User: The target is a HigB family toxin of a type II toxin-antitoxin system, from Persicobacter psychrovividus: MVKTRNRIISDKVIREFLLKHPTAKHVFERWLFDAKRGIFKNFDDLQKTFRAPDKAGKNIVFNIGGNKYRLVADIRMTENRAIFYILFVGTHKAYDQIKAEEL

The starting nanobody is: EVQLVESGGGLVQAGGSLRLSCVASGINHNDDIQAWYRQPPGNERDWVATIFASRFRYADSVKGRFTVSRDNAKNTLYLQMNSLEPEDTATYYCWDIHKSIWGQGTLVTVSS

A model of the two together, with the target as the first chain:
Amino acid sequence: MVKTRNRIISDKVIREFLLKHPTAKHVFERWLFDAKRGIFKNFDDLQKTFRAPDKAGKNIVFNIGGNKYRLVADIRMTENRAIFYILFVGTHKAYDQIKAEEL
Amino acid sequence: EVQLVESGGGLVQAGGSLRLSCVASGINHNDDIQAWYRQPPGNERDWVATIFASRFRYADSVKGRFTVSRDNAKNTLYLQMNSLEPEDTATYYCWDIHKSIWGQGTLVTVSS
């Protein structure tokens, strides 16, 4: 049994996106796998697992599938686990229409 | 089909209060990130507040005066606006970020 360390609240955002973008399934499943299992105590730990995450105010922006997709999360990191509040999932174009720091 | 309909706007004197409602039709929006934005006359749309599950965020200009909440049974998002100021005059919009839909807006006018 693979033990997950972290919580994702909620992967509904990702599932709804994948209904409209089924070709993105593998890259988001990989992102979820890494997010659920990693040890993340600070931003530097995120940088060790994820390629080039960015800060947007209190939120973190992830690049998924190269430059195709963006995921924005508020991440509460403790010694024992991280909780990822998934605030936004979209194409690069959709992301350009929001201000991630306002989520 | 999902639609958002705002209501509760109107004319109010400075210092007064209003409660705005945003009713969602269609499937359950309780797990979605929902937000209130406002557009003052002649200005760009400004962020007001965001609600996601038990997480709440507010613009600095409204902290302590405005409260966002949700009634899950009614699939309705609320914005309670207290201590209203003339600068709060705007068309208020609700937005469901996950579904990328906006309401039509409800006008709030605060007179001195």
């Amino acid at each position: 049994m693979v033990k997950t360390r972290n919580r994702i609240i909620s992967d509904k955002v990702i599932r709804e996106f994948l209904l409209k973008h089924p070709t993105a399934k593998h890259v988001f499943e990989r992102w979820l796998f890494d997010a659920k299992r990693g040890i993340f105590k600070n931003f530097d730990d995120l940088q060790k697992t994820f390629r080039a995450p960015d800060k947007a105010g209190k939120n973190i922006v992830f690049n998924i599938g190269g430059n195709k997709y963006r995921l924005v999360a508020d991440i509460r990191m403790t010694e024992n686990r991280a909780i990822f509040y998934i605030l936004f999932v979209g194409t690069h174009k959709a992301y350009d229409q929001i201000k991630a720091e306002e989520l | 089909e999902v639609q958002l309909v705002e209501s509760g706007g109107g004319l109010v004197q400075a210092g007064g209060s209003l409660r705005l409602s945003c009713v969602a039709s269609g499937i359950n929006h309780n797990d979605d990130i929902q937000a209130w934005y406002r557009q003052p006359p002649g200005n760009e749309r400004d962020w007001v507040a965001t609600i996601f599950a038990s997480r709440f965020r507010y613009a600095d200009s409204v902290k302590g005066r405005f409260t966002v909440s949700r009634d899950n049974a009614k699939n309705t998002l609320y914005l309670q606006m207290n201590s209203l100021e003339p600068e709060d005059t705007a068309t208020y919009y609700c937005w469901d970020i996950h579904k990328s839909i906006w309401g039509q807006g409800t006008l709030v006018t605060v007179s001195s």

Where do they meet?

Expert: The site spans the target's helix around Lys12 and Val13, a strand surface including Asp74, Tyr85 and Leu87, and the tail from Glu101 to Leu103. Numbering is sequential along each chain, not by an antibody scheme. All structures and binding effects here are computed and would need experiments to confirm them.

User: Each round is compared with the reference, the best design so far. What does the nanobody substitution Arg57Leu do?

Expert: Arg57, in CDR2, hydrogen bonds to the target backbone at Glu101 and Leu103. Predicted affinity decreases. The variant cannot be placed reliably, probably because leucine's side chain offers no hydrogen bond donors.

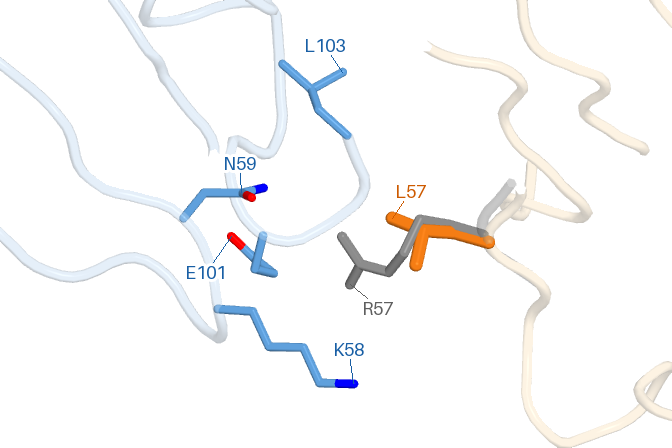
Arg57Leu overlaid on the earlier pose near target Glu101 and Leu103, with the old side chain gray, the new one orange and target residues blue. The close-ups each come from a single predicted structure, whose polar contacts are dashed; some don't hold up in repeat predictions, and the text doesn't count them.

User: What about Asp31Asn with Phe52Arg?

Expert: Asp31 in CDR1 touches the target's Lys12, while Phe52 in CDR2 rests against its Tyr85 and Leu87. The pair ranks lower, with an uncertain pose. A charge may suit that hydrophobic patch poorly, though either substitution could be responsible.

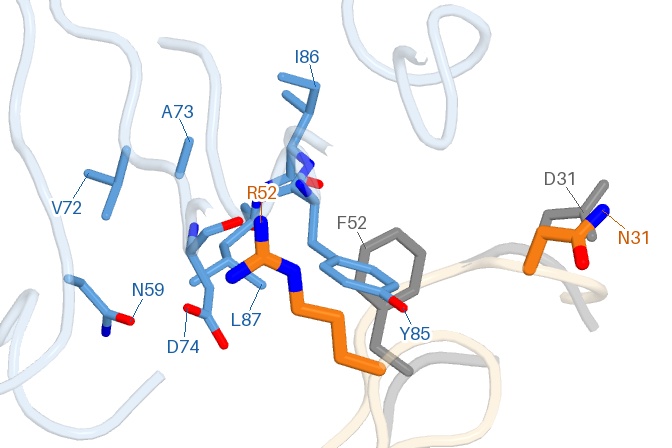
Phe52Arg and Asp31Asn overlaid on the earlier pose, with target Tyr85 and Leu87.

User: And Asp32Asn, Thr50Ser, Arg55Phe and Arg57Glu together?

Expert: Asp32 forms a salt bridge with the target's Lys12, and Thr50 and Arg57 hold its tail. Arg55 pairs with target Asp74, touches Leu87, and hydrogen bonds to Asn59 and the Leu103 backbone. The predicted effect is negative. No dependable pose emerges, plausibly because several polar anchors go at once.

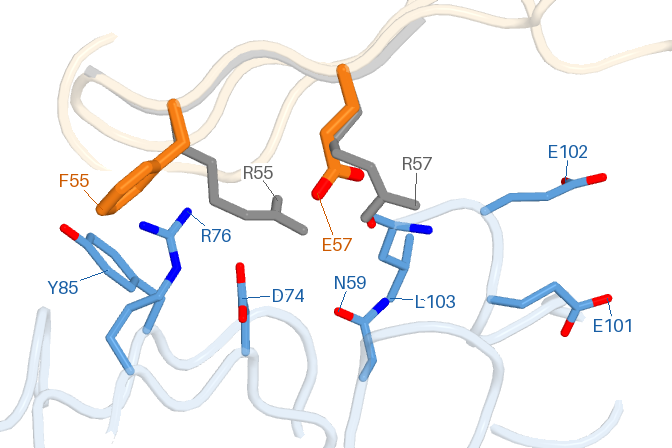
Arg55Phe and Arg57Glu overlaid on the earlier pose, with target Asn59, Asp74, Glu101 and Leu103.

User: How do Asp31Tyr, Phe52Val, Arg57Asp and His98Leu fare?

Expert: The first three positions meet the target's Lys12, hydrophobic patch and tail, respectively, and His98 in CDR3 touches its Val13. The combination is predicted to destabilize the complex. Its placement is unclear, although losing Arg57 is a likely contributor, given the first round.

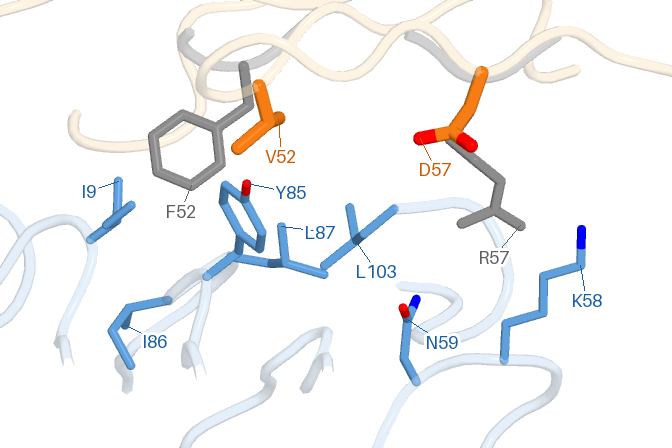
Phe52Val and Arg57Asp overlaid on the earlier pose, with target Tyr85, Leu87 and Leu103.

User: What happens with Ser54Asp?

Expert: Ser54 in CDR2 has no consistent partner on the target. Predicted affinity increases, and this becomes the reference. Asp54 hydrogen bonds to the target's Tyr85, probably because a carboxylate is a good acceptor for its hydroxyl. The nanobody's His98 also gains a hydrogen bond to the target's Leu87 backbone.

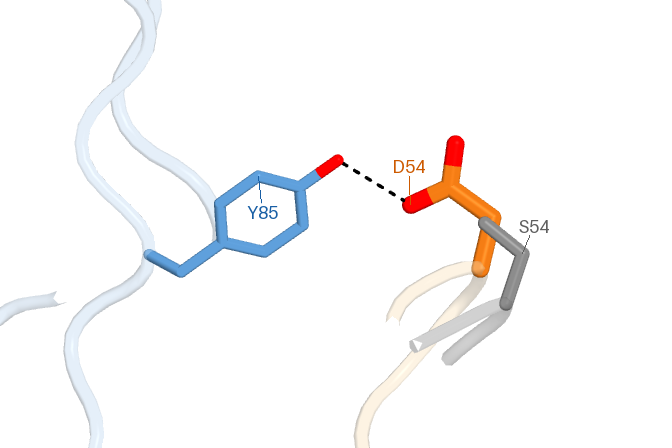
Ser54Asp with target Tyr85.

User: What about Arg55Lys?

Expert: Arg55 retains its bonds to the target's Asn59, Asp74 and Leu103, and lies against Tyr85 and Leu87, near the positive Arg76. Predicted affinity decreases sharply, and the pose becomes uncertain. Charge alone seems insufficient: lysine lacks the broad, flat guanidinium group that can bond to several partners.

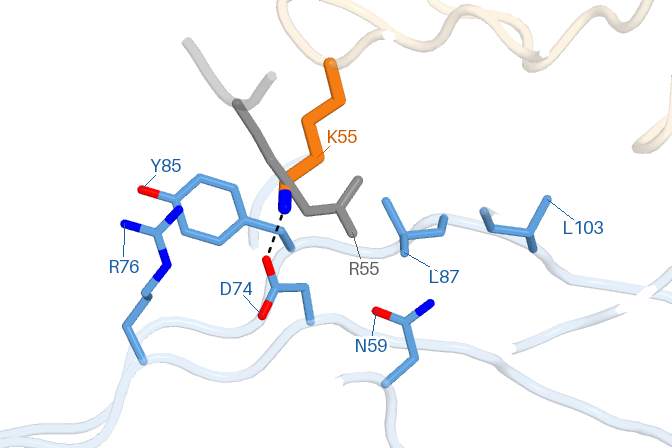
Arg55Lys with target Asn59, Asp74, Arg76 and Leu103.

User: And Arg55Glu?

Expert: This replaces the same partner of the target's Asp74. It ranks far lower, without a trustworthy pose. Glutamate cannot donate arginine's hydrogen bonds either, and would probably repel Asp74.

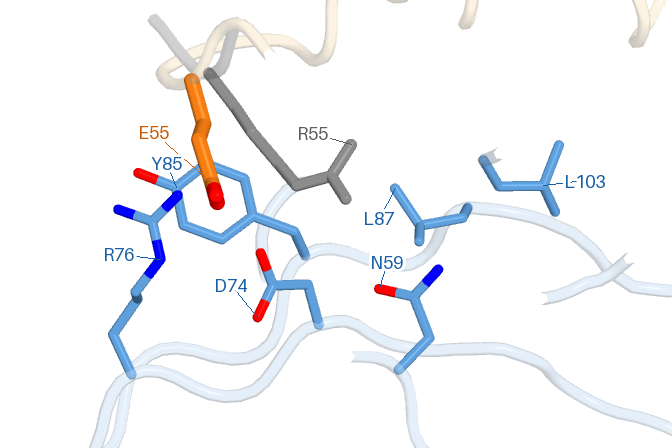
Arg55Glu overlaid on the earlier pose, with target Asn59, Asp74 and Arg76.

User: What does Phe52Lys do?

Expert: Phe52 now nestles against the target's Ile9, Tyr85, Ile86 and Leu87. The predicted effect is strongly negative. The new contacts are unresolved, but a flexible, charged chain is probably a poor replacement for a ring on this nonpolar surface.

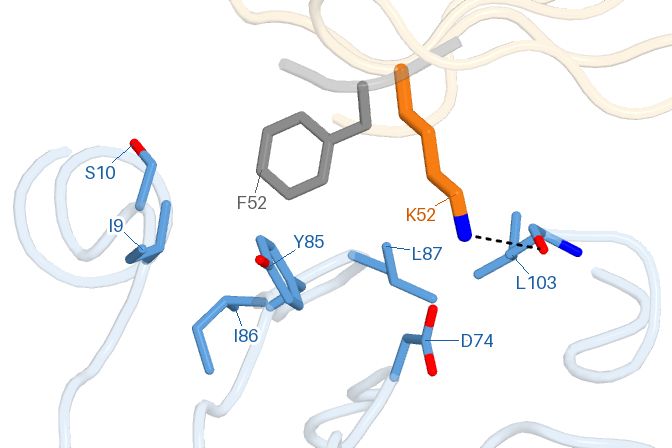
Phe52Lys with target Ile9, Tyr85, Ile86 and Leu87.

User: How about Asp54Tyr?

Expert: Asp54 supplies a hydrogen bond to the target's Tyr85. The variant ranks far lower and has no reliable placement. A bulky ring may be unable to reproduce the short carboxylate's geometry.

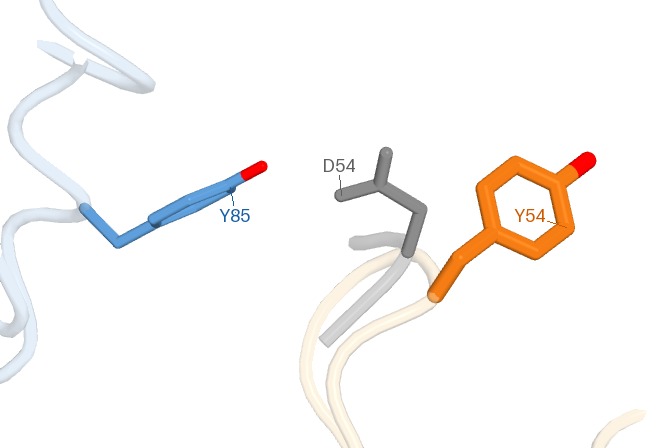
Asp54Tyr with target Tyr85.

User: And Asp31Ser with Ile97Tyr?

Expert: Asp31 only grazes the target's Lys12, while Ile97 in CDR3 leans on its Leu103. Predicted affinity decreases, with the pose in doubt. Tyrosine may crowd the tail, but the two effects cannot be separated.

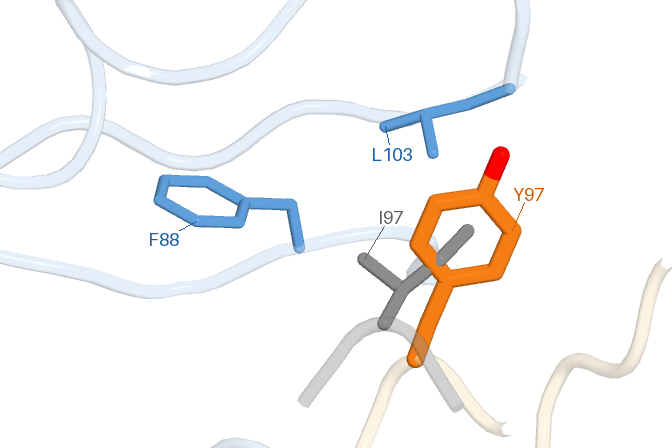
Ile97Tyr with target Phe88 and Leu103.

User: What does Ile33Val do?

Expert: Ile33 in CDR1 sits against the target's Leu87. The substitution is predicted to stabilize the complex and is carried forward. Valine keeps that same contact, so the contacts do not explain the gain.

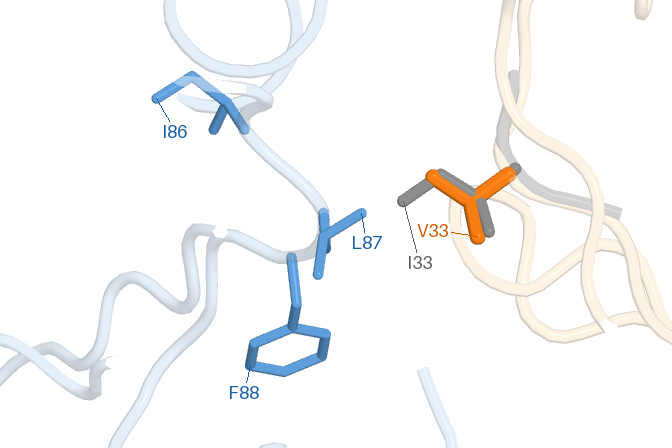
Ile33Val with target Ile86, Leu87 and Phe88.

User: What about Phe52Trp with His98Arg?

Expert: Phe52 covers the target's Ile9, Tyr85 and Leu87, while His98 touches its Val13 and bonds to its Leu87 backbone. Predicted affinity decreases steeply, leaving no clear pose. Tryptophan may be too large, or arginine unwelcome beside the target's Lys12, but neither is tried alone.

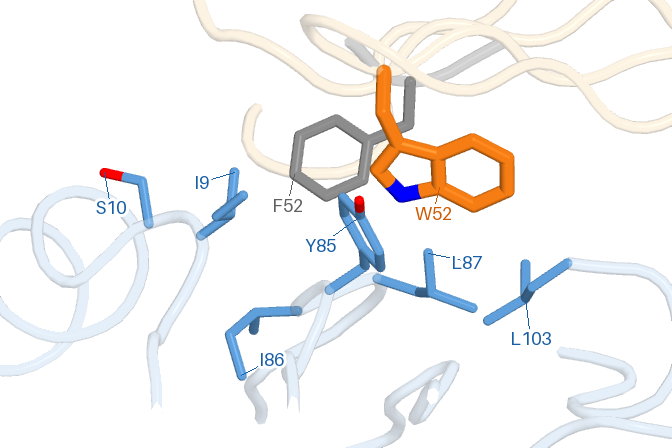
Phe52Trp with target Ile9, Tyr85 and Leu87.

User: And Asp32Tyr?

Expert: In the current reference, Asp32 only brushes the target's Lys12. The variant ranks higher and becomes the reference. Tyr32 lies against the target's Val13 and hydrogen bonds to its Glu16, so longer reach along the helix probably helps. The nanobody's Asp31 gains contact with target Lys12, and its Trp95 with Leu103, although His98 loses its hold on Val13 and Leu87.

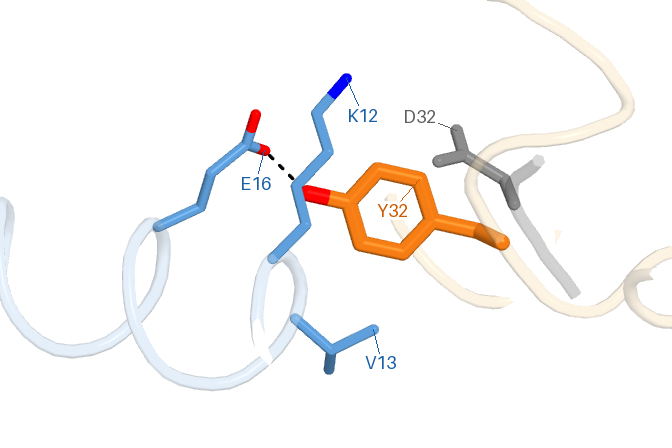
Asp32Tyr with target Lys12, Val13 and Glu16.

User: How do Asp54Trp and Ile97Met fare?

Expert: Asp54 touches and hydrogen bonds to the target's Tyr85, and Ile97 meets its Phe88 and Leu103. The pair is predicted to destabilize the complex greatly. Trp54 finds no lasting partner, and Met97 keeps only Phe88. Either loss could matter, though the first echoes Asp54Tyr.

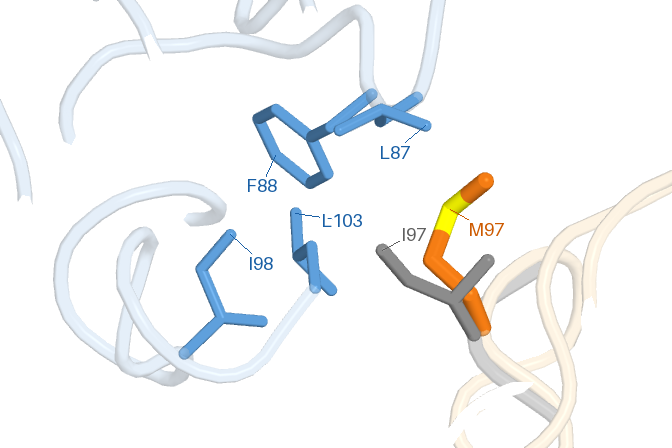
Ile97Met with target Phe88 and Leu103.

User: What about Asn30Glu, Ile97Val, His98Trp and Ser100Asn?

Expert: Asn30 and Ser100 make no persistent target contact. Ile97 meets the target's Phe88 and Leu103, and His98 just skims its Glu16. The predicted effect is positive, so all four are kept. Trp98 spreads across the target's Val13, Glu16, Phe17 and Val89, hydrogen bonding to Glu16. Val97 keeps only Leu103, and Glu30 and Asn100 remain unengaged. The larger ring plausibly helps, but its contribution is not isolated.

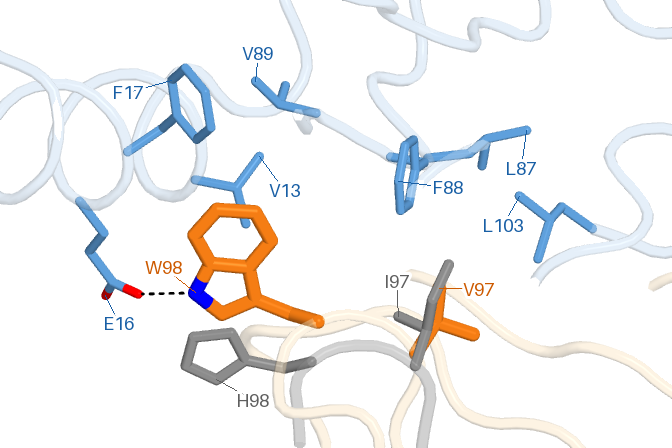
His98Trp and Ile97Val with target Val13, Glu16, Phe17, Val89 and Leu103.

User: And Gln34Ile with Ala53Val?

Expert: Gln34 in CDR1 has no regular target partner, and Ala53 in CDR2 lightly touches the target's Ile9. Predicted affinity increases, and both are kept. Ile34 and Val53 engage the target no more than their predecessors, so the contacts leave this gain unexplained.

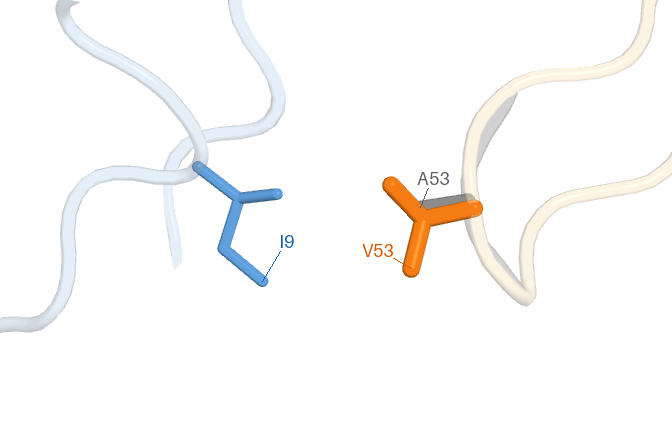
Ala53Val with target Ile9.

User: Which design is best overall?

Expert: That last variant, which ranks far higher than the start and has a confidently predicted interface: EVQLVESGGGLVQAGGSLRLSCVASGINHEDYVIAWYRQPPGNERDWVATIFVDRFRYADSVKGRFTVSRDNAKNTLYLQMNSLEPEDTATYYCWDVWKNIWGQGTLVTVSS

It carries Asn30Glu, Asp32Tyr, Ile33Val, Gln34Ile, Ala53Val, Ser54Asp, Ile97Val, His98Trp and Ser100Asn.

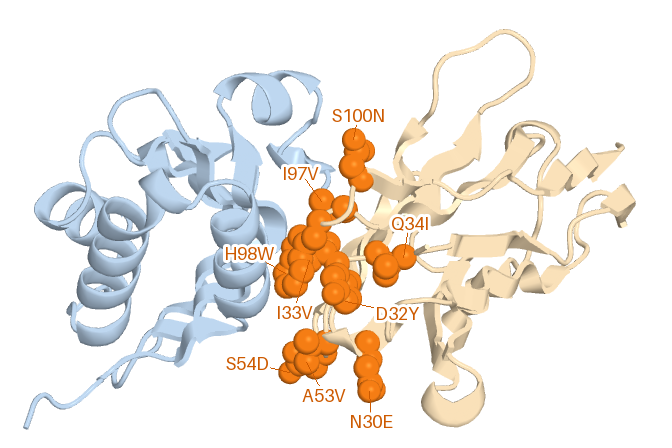
The whole final complex, with the target pale blue, the nanobody pale orange and side chains that differ from the start as orange spheres.

User: What does this target want from a binder?

Expert: The predictions favor keeping CDR2's anchors: Arg55 for the target's Asn59, Asp74 and Leu103, Arg57 for its tail backbone, Phe52 for its Ile9 and Tyr85, and a short acceptor, Asp54, for Tyr85. The nanobody's Tyr37, Trp47 and Thr50 also hydrogen bond to target Glu102, though none is varied alone.

Compact hydrophobic residues, Val33 and Val97, appear to suit the target's Leu87 and Leu103. Its helix seems to favor the aromatic Tyr32 and Trp98, flanked in the final model by salt bridges from Asp31 to target Lys12 and from Lys99 to target Glu16. The support for Val97 and Trp98 comes only from a combined round.

The predictions argue against replacing either arginine, even with lysine at 55, putting a positive charge at 52, or placing a bulky ring at 54. More tentatively, they disfavor anything larger than isoleucine at 97.